The target is a DUF4440 domain-containing protein from Lactobacillaceae.

Target sequence: MATLIDFYRQHVTLMVSGDTEALSKLLAPDFYLVHMTGMQQSKAEWLAAIDSGEMQYHEAQEHRVEQLNDNEVLGQNLVDATIWGSRGSWRLQLHAFFSHTPQGWLIEHIEASTY

Starting binder sequence: SPQDDFLLVVQPDLPMWGKREARGELNAEIIRLVRLHRETVARIQADPDDEAAWARLHRLVEQLKQAAHEDAKARQ

All structures and outcomes here are computed predictions, and none has been measured in an experiment.

## Variant 1: R20E

Q: Does the binder substitution R20E do anything to binding at all?

A: Yes, it is predicted to weaken it greatly. Binder Arg20, in helix 1, lies against target Met39, hydrogen-bonds to the backbone of target Gln40 and forms a salt bridge with target Glu45. With glutamate there, no reliable bound arrangement emerges, plausibly because an attraction to Glu45 becomes a repulsion. The starting design stays.

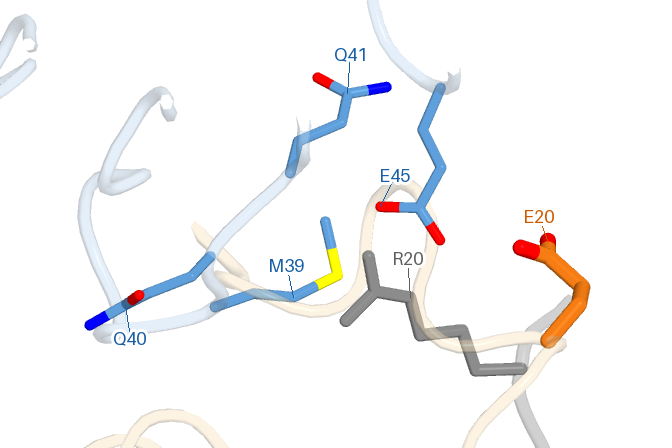
R20E is overlaid on the earlier pose near target Met39, Gln40 and Glu45, with the old side chain gray, the new one orange and target residues blue. In every panel, a dashed line is a polar contact in that particular model; the discussion ignores those that don't recur across predictions.

## Variant 2: M16F, R20S

Q: Would M16F with R20S hurt the binder's grip on the target?

A: Yes, predicted binding falls sharply. Binder Met16, in helix 1, nestles among target His35, Met39 and Trp84, but the variant cannot be placed with confidence. Serine lacks the reach and charge of binder Arg20, and rigid phenylalanine may fit poorly, though their effects cannot be separated. Neither is kept.

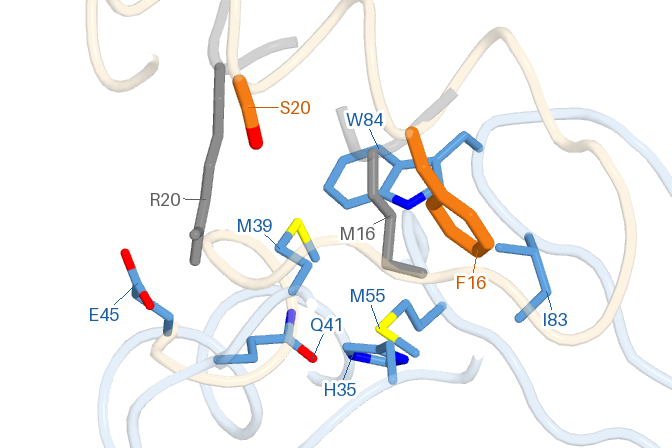
M16F and R20S are overlaid on the earlier pose near target His35, Met39, Glu45 and Trp84.

## Variant 3: Q11W, D13T

Q: Does Q11W with D13T give a stronger binder, a weaker binder or no change?

A: A much weaker binder is predicted, with no dependable pose. In helix 1, binder Gln11 touches target Trp90, while binder Asp13 meets target His35 and hydrogen-bonds to the side chain and backbone of target Thr37. Threonine may fail to reproduce those bonds, or tryptophan may crowd the interface. Both are dropped.

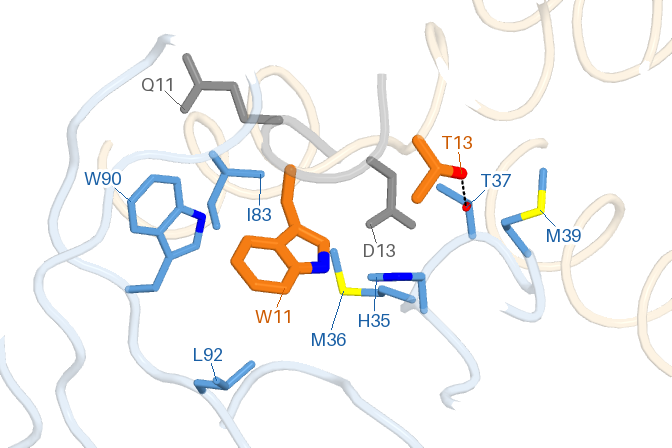
Q11W and D13T are shown with target His35, Thr37 and Trp90.

## Variant 4: L8F, D50N

Q: Is binding lost with L8F and D50N?

A: No, it is predicted to improve. Binder Leu8, in helix 1, touches only target Trp90, whereas phenylalanine also reaches target Arg87 and Gly88. The pose shifts, adding a salt bridge from binder Asp5 to target Arg91 and contacts from binder Phe6 and Val9 to target Met36 and Trp90, respectively. Binder position 50, in a loop, has no lasting contact before or after. The broader ring may cover the target strand better, although neither substitution is tested alone. This becomes the best design so far.

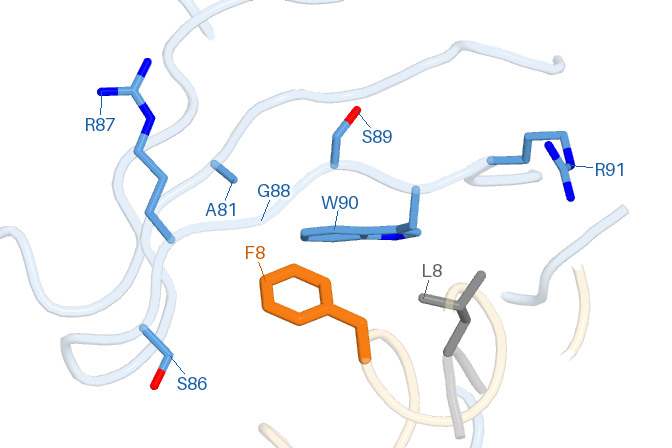
L8F is shown with target Arg87, Gly88 and Trp90.

## Variant 5: P2K

Q: How does P2K alter the interaction between binder and target?

A: The modelled interaction is greatly diminished. Binder Pro2, at the start of helix 1, only grazes target Arg91, and lysine finds no steady partner. The binder shifts: its Val10 gains a backbone hydrogen bond to target Trp90, but its Phe6 and Val9 leave target Met36. The local contacts do not explain the move. P2K is set aside.

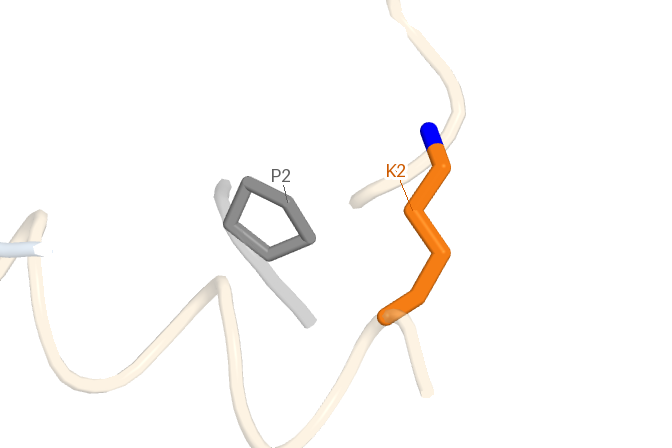
P2K is shown with the old binder overlaid on the new pose and no target residue close enough to draw.

## Variant 6: P2K, F8Y

Q: Do P2K and F8Y together do anything to binding?

A: Yes, they are predicted to weaken it. Binder Phe8 rests on target Arg87, Gly88 and Trp90, but in the shifted pose neither new side chain holds a contact. Binder Asp5 also loses its salt bridge to target Arg91, and binder Phe6 and Val9 leave target Met36, suggesting a poorly seated helix. The pair is not adopted.

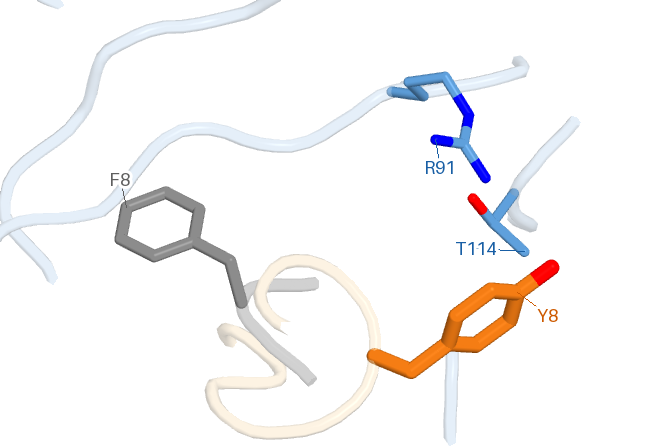
F8Y is shown near target Arg91 and Thr114, with the old binder overlaid on the new pose.

## Variant 7: V9I, D13L

Q: Would V9I with D13L hurt the binder's grip?

A: Yes, binding is expected to weaken. In helix 1, binder Ile9 keeps valine's contacts with target Met36 and Trp90. Binder Leu13 still touches target His35 but loses aspartate's hydrogen bonds to target Thr37. That loss is the likelier cause, since a hydrocarbon side chain cannot replace them. Neither substitution is kept.

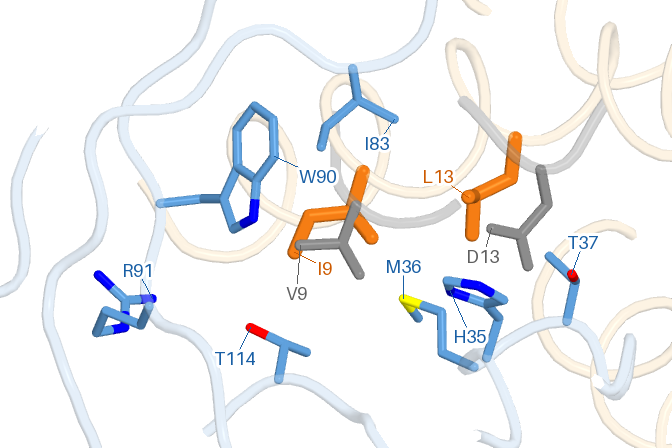
V9I and D13L are shown with target His35, Met36, Thr37 and Trp90.

## Variant 8: A68N

Q: Where does A68N belong: stronger binder, weaker binder or no change?

A: It is predicted to be a much weaker binder. Binder Ala68, in helix 3, sits against target Gly38, while asparagine hydrogen-bonds to the backbone of target Thr37. The pose shifts, separating binder Asp5 from target Arg91 and binder Phe6 and Val9 from target Met36. In this design, the new bond apparently cannot repay those losses. Alanine stays.

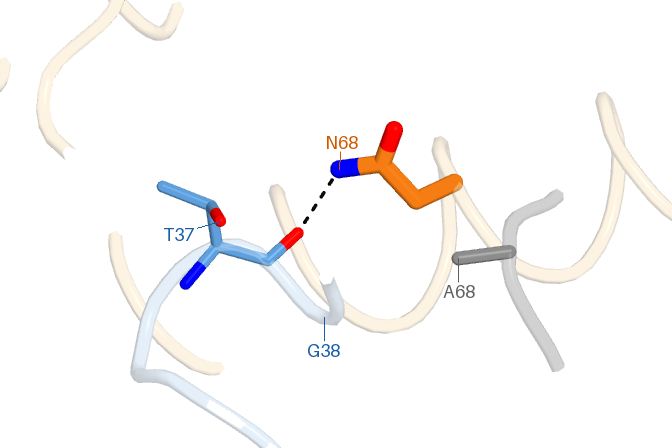
A68N is shown with target Thr37 and Gly38.

## Variant 9: P2I, P15V, R20Q

Q: Is binding lost with P2I, P15V and R20Q?

A: Yes, predicted binding declines steeply, leaving no trustworthy pose. Beforehand, binder Pro2 brushes target Arg91 and binder Pro15, also in helix 1, touches target Trp84. Neutral glutamine cannot keep the salt bridge from binder Arg20 to target Glu45, a plausible cause that is not isolated here. All three are dropped.

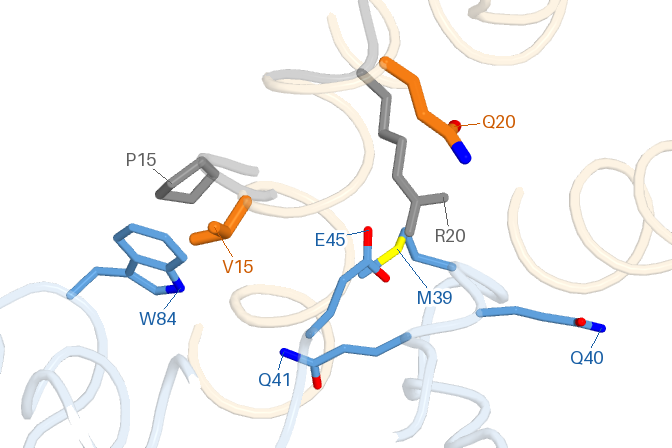
P15V and R20Q are overlaid on the earlier pose near target Gln40, Glu45 and Trp84.

## Variant 10: F6K, F8W, M16A

Q: How do F6K, F8W and M16A alter the interaction?

A: The computed interaction is diminished. In a shifted pose, binder Lys6 loses phenylalanine's contact with target Met36, and binder Trp8 meets target Thr114 instead of Arg87, Gly88 and Trp90. Binder Ala16 retains target Met39 and Trp84 but no longer reaches His35 or Met55. Lost nonpolar packing may outweigh the contacts gained elsewhere. None is kept.

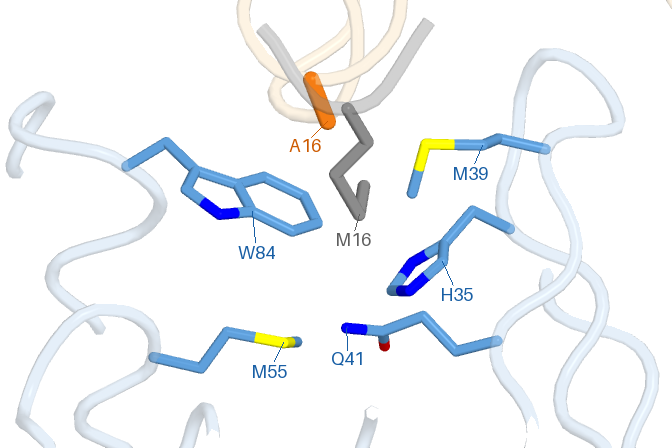
M16A is shown with target His35, Met39, Met55 and Trp84.

## Variant 11: P2K, F8Y, P15V

Q: Do P2K, F8Y and P15V do anything to binding?

A: Yes, they are predicted to strengthen it. Binder Lys2 skims target Arg91 and Tyr115, binder Tyr8 lies on target Gly88 and Trp90, and binder Val15 touches target Trp84 as proline does. Binder Asp13 gains hydrogen bonds to target His35 and the Met36 backbone, while binder Lys19 loses its salt bridge to target Glu54.

Only P15V separates this design from variant 6, so it makes the difference in this setting. Proline interrupts a helix's backbone hydrogen bonds, and replacing it may let helix 1 sit better. All three substitutions enter the best design so far.

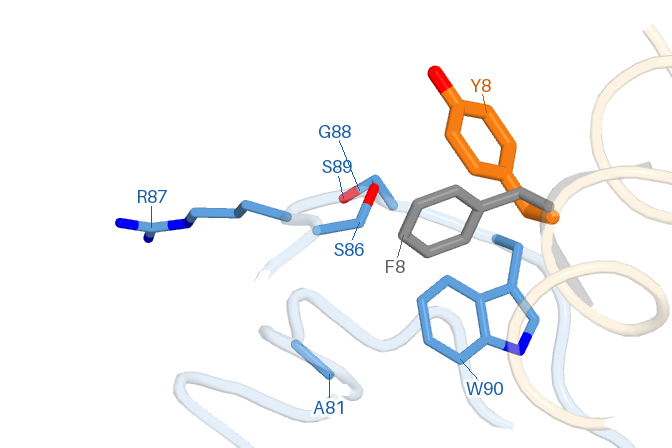
F8Y is shown with target Ser86, Gly88 and Trp90.

## Variant 12: R20Y, L64I, A72G

Q: Would R20Y, L64I and A72G hurt the binder's grip?

A: Yes, the modelled grip is far weaker. Binder Tyr20 still touches target Met39 but loses arginine's bonds to target Gln40 and Glu45, and binder Glu25 now lies near the like-charged Glu45. In helix 3, binder position 64 trades target Thr37 for Gly38, and position 72 loses a faint touch on target Gln40. Poorer charge pairing probably contributes, and glycine may loosen the helix. None is kept.

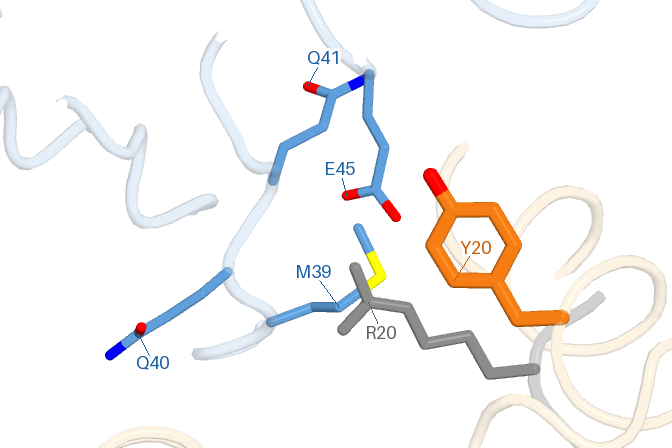
R20Y is shown with target Met39, Gln40 and Glu45.

## Variant 13: F6I, K19Q, L64D

Q: Do F6I, K19Q and L64D give a stronger binder, a weaker binder or no change?

A: A far weaker binder is predicted. Binder Ile6 and Asp64 maintain contact with target Met36 and Thr37, respectively, but Gln19, in binder helix 1, only grazes target Trp84, where lysine rests. Binder Trp17, Val61 and Lys65 lose contacts along target Met36 to Gly38. Burying a charge in place of leucine may be costly, though its share is unknown. The variant is discarded.

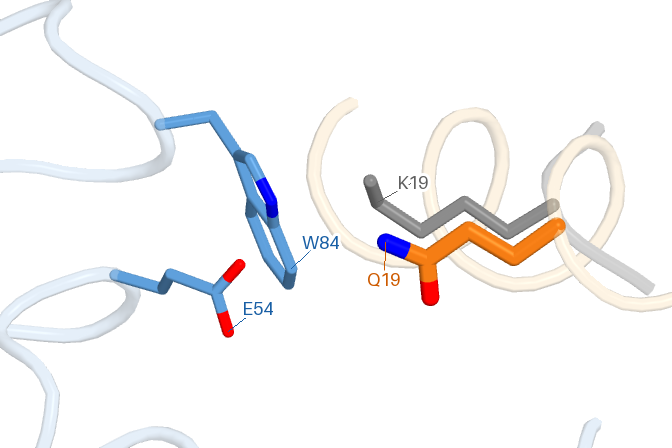
K19Q is shown with target Glu54 and Trp84.

## Variant 14: F6H, V10I, L64F

Q: Is binding lost with F6H, V10I and L64F?

A: Yes, computed binding drops greatly, and the binder's placement becomes uncertain. Binder Phe6, Val10 and Leu64 together cover target loop residues Met36 and Thr37. A more polar histidine and two larger side chains may disturb that fit, but no single one can be blamed. All are dropped.

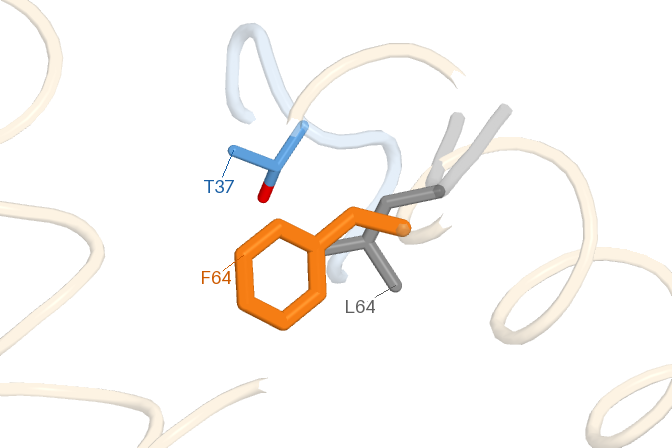
L64F is shown with target Thr37.

## Variant 15: D13Y, R20S, V61W

Q: How do D13Y, R20S and V61W alter the interaction?

A: The predicted interaction is severely diminished, with no convincing pose. The variant removes binder Asp13, which hydrogen-bonds along target His35 to Thr37, and binder Arg20, which pairs with target Glu45. It also enlarges binder Val61, in helix 3, beside target Met36 and Thr37. Lost polar bonds and crowding could both matter. None carries forward.

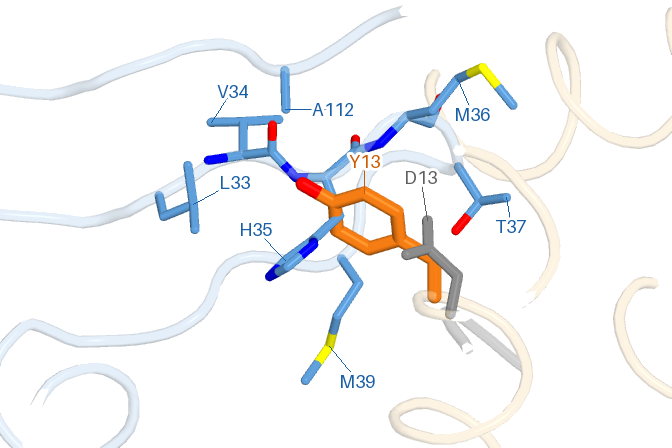
D13Y is overlaid on the earlier pose near target His35, Met36 and Thr37.

## Variant 16: F6M, A68N

Q: Do F6M and A68N do anything to binding?

A: Not really, the prediction is about neutral. Binder Met6 takes over phenylalanine's contact with target Met36, and binder Asn68 replaces alanine's packing on target Gly38 with a hydrogen bond to its backbone. Gains near target Arg91 and Tyr115 may balance losses at His35 and Trp84. A68N is thus tolerated here, unlike in variant 8, whether through F6M or the substitutions adopted since. The best design so far is unchanged.

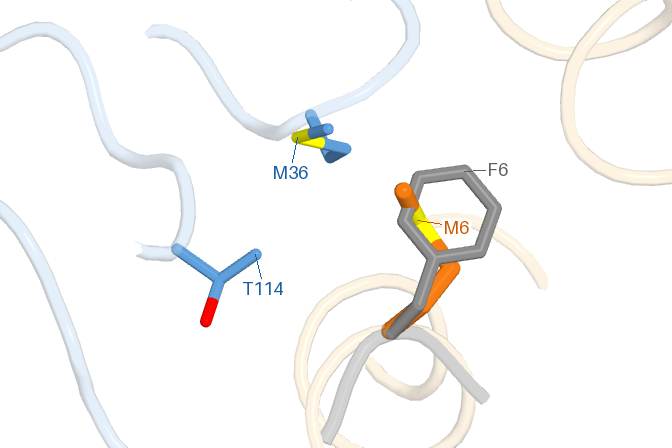
F6M is shown with target Met36 and Thr114.

## Variant 17: P12L

Q: Would P12L hurt the binder's grip?

A: No, it is predicted to improve it greatly. Binder Pro12, in helix 1, touches target Ile83, whereas leucine spans both Ile83 and Trp90. Binder Lys2 settles on target Tyr115, and binder Asp5 and Tyr8 gain hydrogen bonds to the target's Arg91 backbone and Ser86, respectively, although binder Asp13 loses target His35. Leucine probably fills this hydrophobic patch better while allowing a more regular helix. P12L is kept.

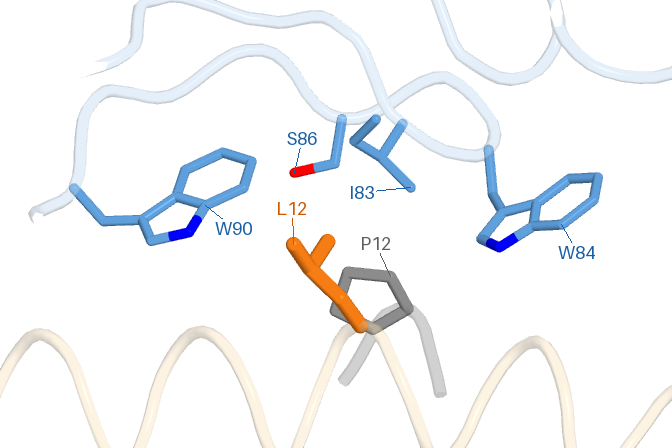
P12L is shown with target Ile83, Trp84, Ser86 and Trp90.

## Variant 18: D5Y, F6D, W17I

Q: Where does the D5Y, F6D, W17I variant belong: stronger binder, weaker binder or no change?

A: It is modelled as a much weaker binder. In helix 1, binder Tyr5 stays against target Trp90 and Thr114 but loses aspartate's salt bridge and hydrogen bond to target Arg91. Binder Asp6 hydrogen-bonds to target Thr114 yet puts a charge against nonpolar Met36. Binder Ile17 touches target Thr37 without tryptophan's hydrogen bond. Any of these could contribute, and none is kept.

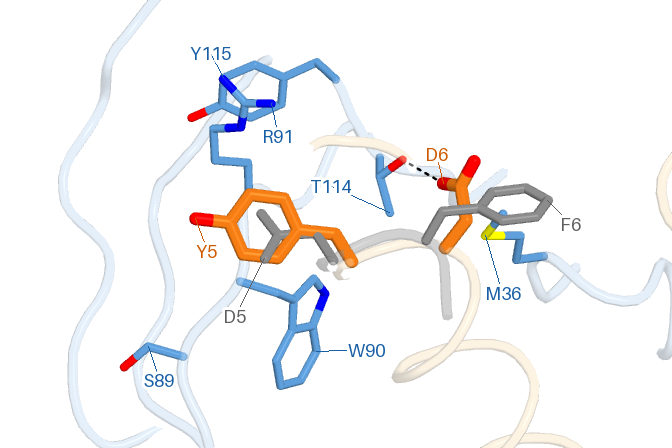
D5Y and F6D are shown with target Met36, Trp90, Arg91 and Thr114.

## Variant 19: K19R, L64F, A72K

Q: Is binding lost with K19R, L64F and A72K?

A: Yes, predicted binding declines. Binder Arg19 keeps target Trp84 and adds a salt bridge to target Glu54, binder Phe64 still meets target Thr37, and binder Lys72 turns a faint touch on target Gln40 into packing and a hydrogen bond. These contacts do not explain the decline. The variant is not adopted.

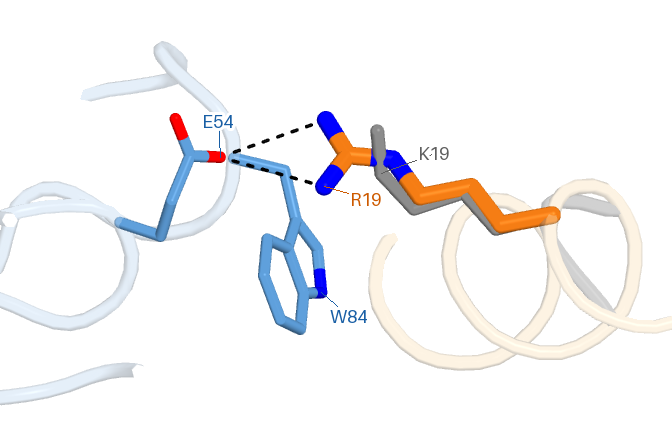
K19R is shown with target Glu54 and Trp84.

## What the target wants

The best design overall is variant 17, predicted to bind far better than the start. It carries P2K, L8Y (by way of phenylalanine), P12L, P15V and D50N.

Final binder sequence: SKQDDFLYVVQLDLVMWGKREARGELNAEIIRLVRLHRETVARIQADPDNEAAWARLHRLVEQLKQAAHEDAKARQ

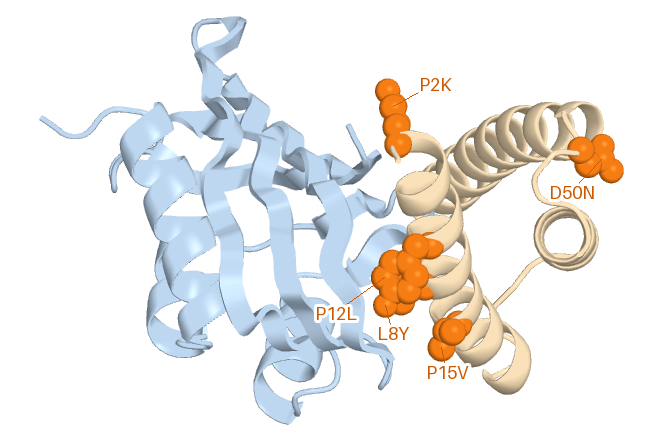
The final complex shows the target in pale blue, the binder in pale orange and side chains that differ from the start as orange spheres.

The predictions favor a first helix with nonpolar side chains in place of its internal prolines: binder Leu12 against target Ile83 and Trp90, and binder Val15 against target Trp84. The favored designs also have phenylalanine or tyrosine at binder position 8, over target Gly88 and Trp90. Nonpolar residues at binder positions 6 and 9 cover target Met36, and binder Met16 fits among target His35, Met39 and Trp84. From helix 3, binder Val61, Leu64, Lys65 and Ala68 line target Thr37 and Gly38.

Around that packing, the predictions favor keeping the polar anchors: binder Asp5 with target Arg91, binder Asp13 and Trp17 with target Thr37, and binder Arg20 with target Gln40 and Glu45. Every variant replacing one of these fares worse, although only Arg20 is changed alone. The predictions argue against negative charge near target Glu45 and, less directly, against charge at binder positions 6 and 64 or bulky rings at 61 and 64. They also give little reason to add a hydrogen bond at the rim if it pulls helix 1 away from its existing contacts.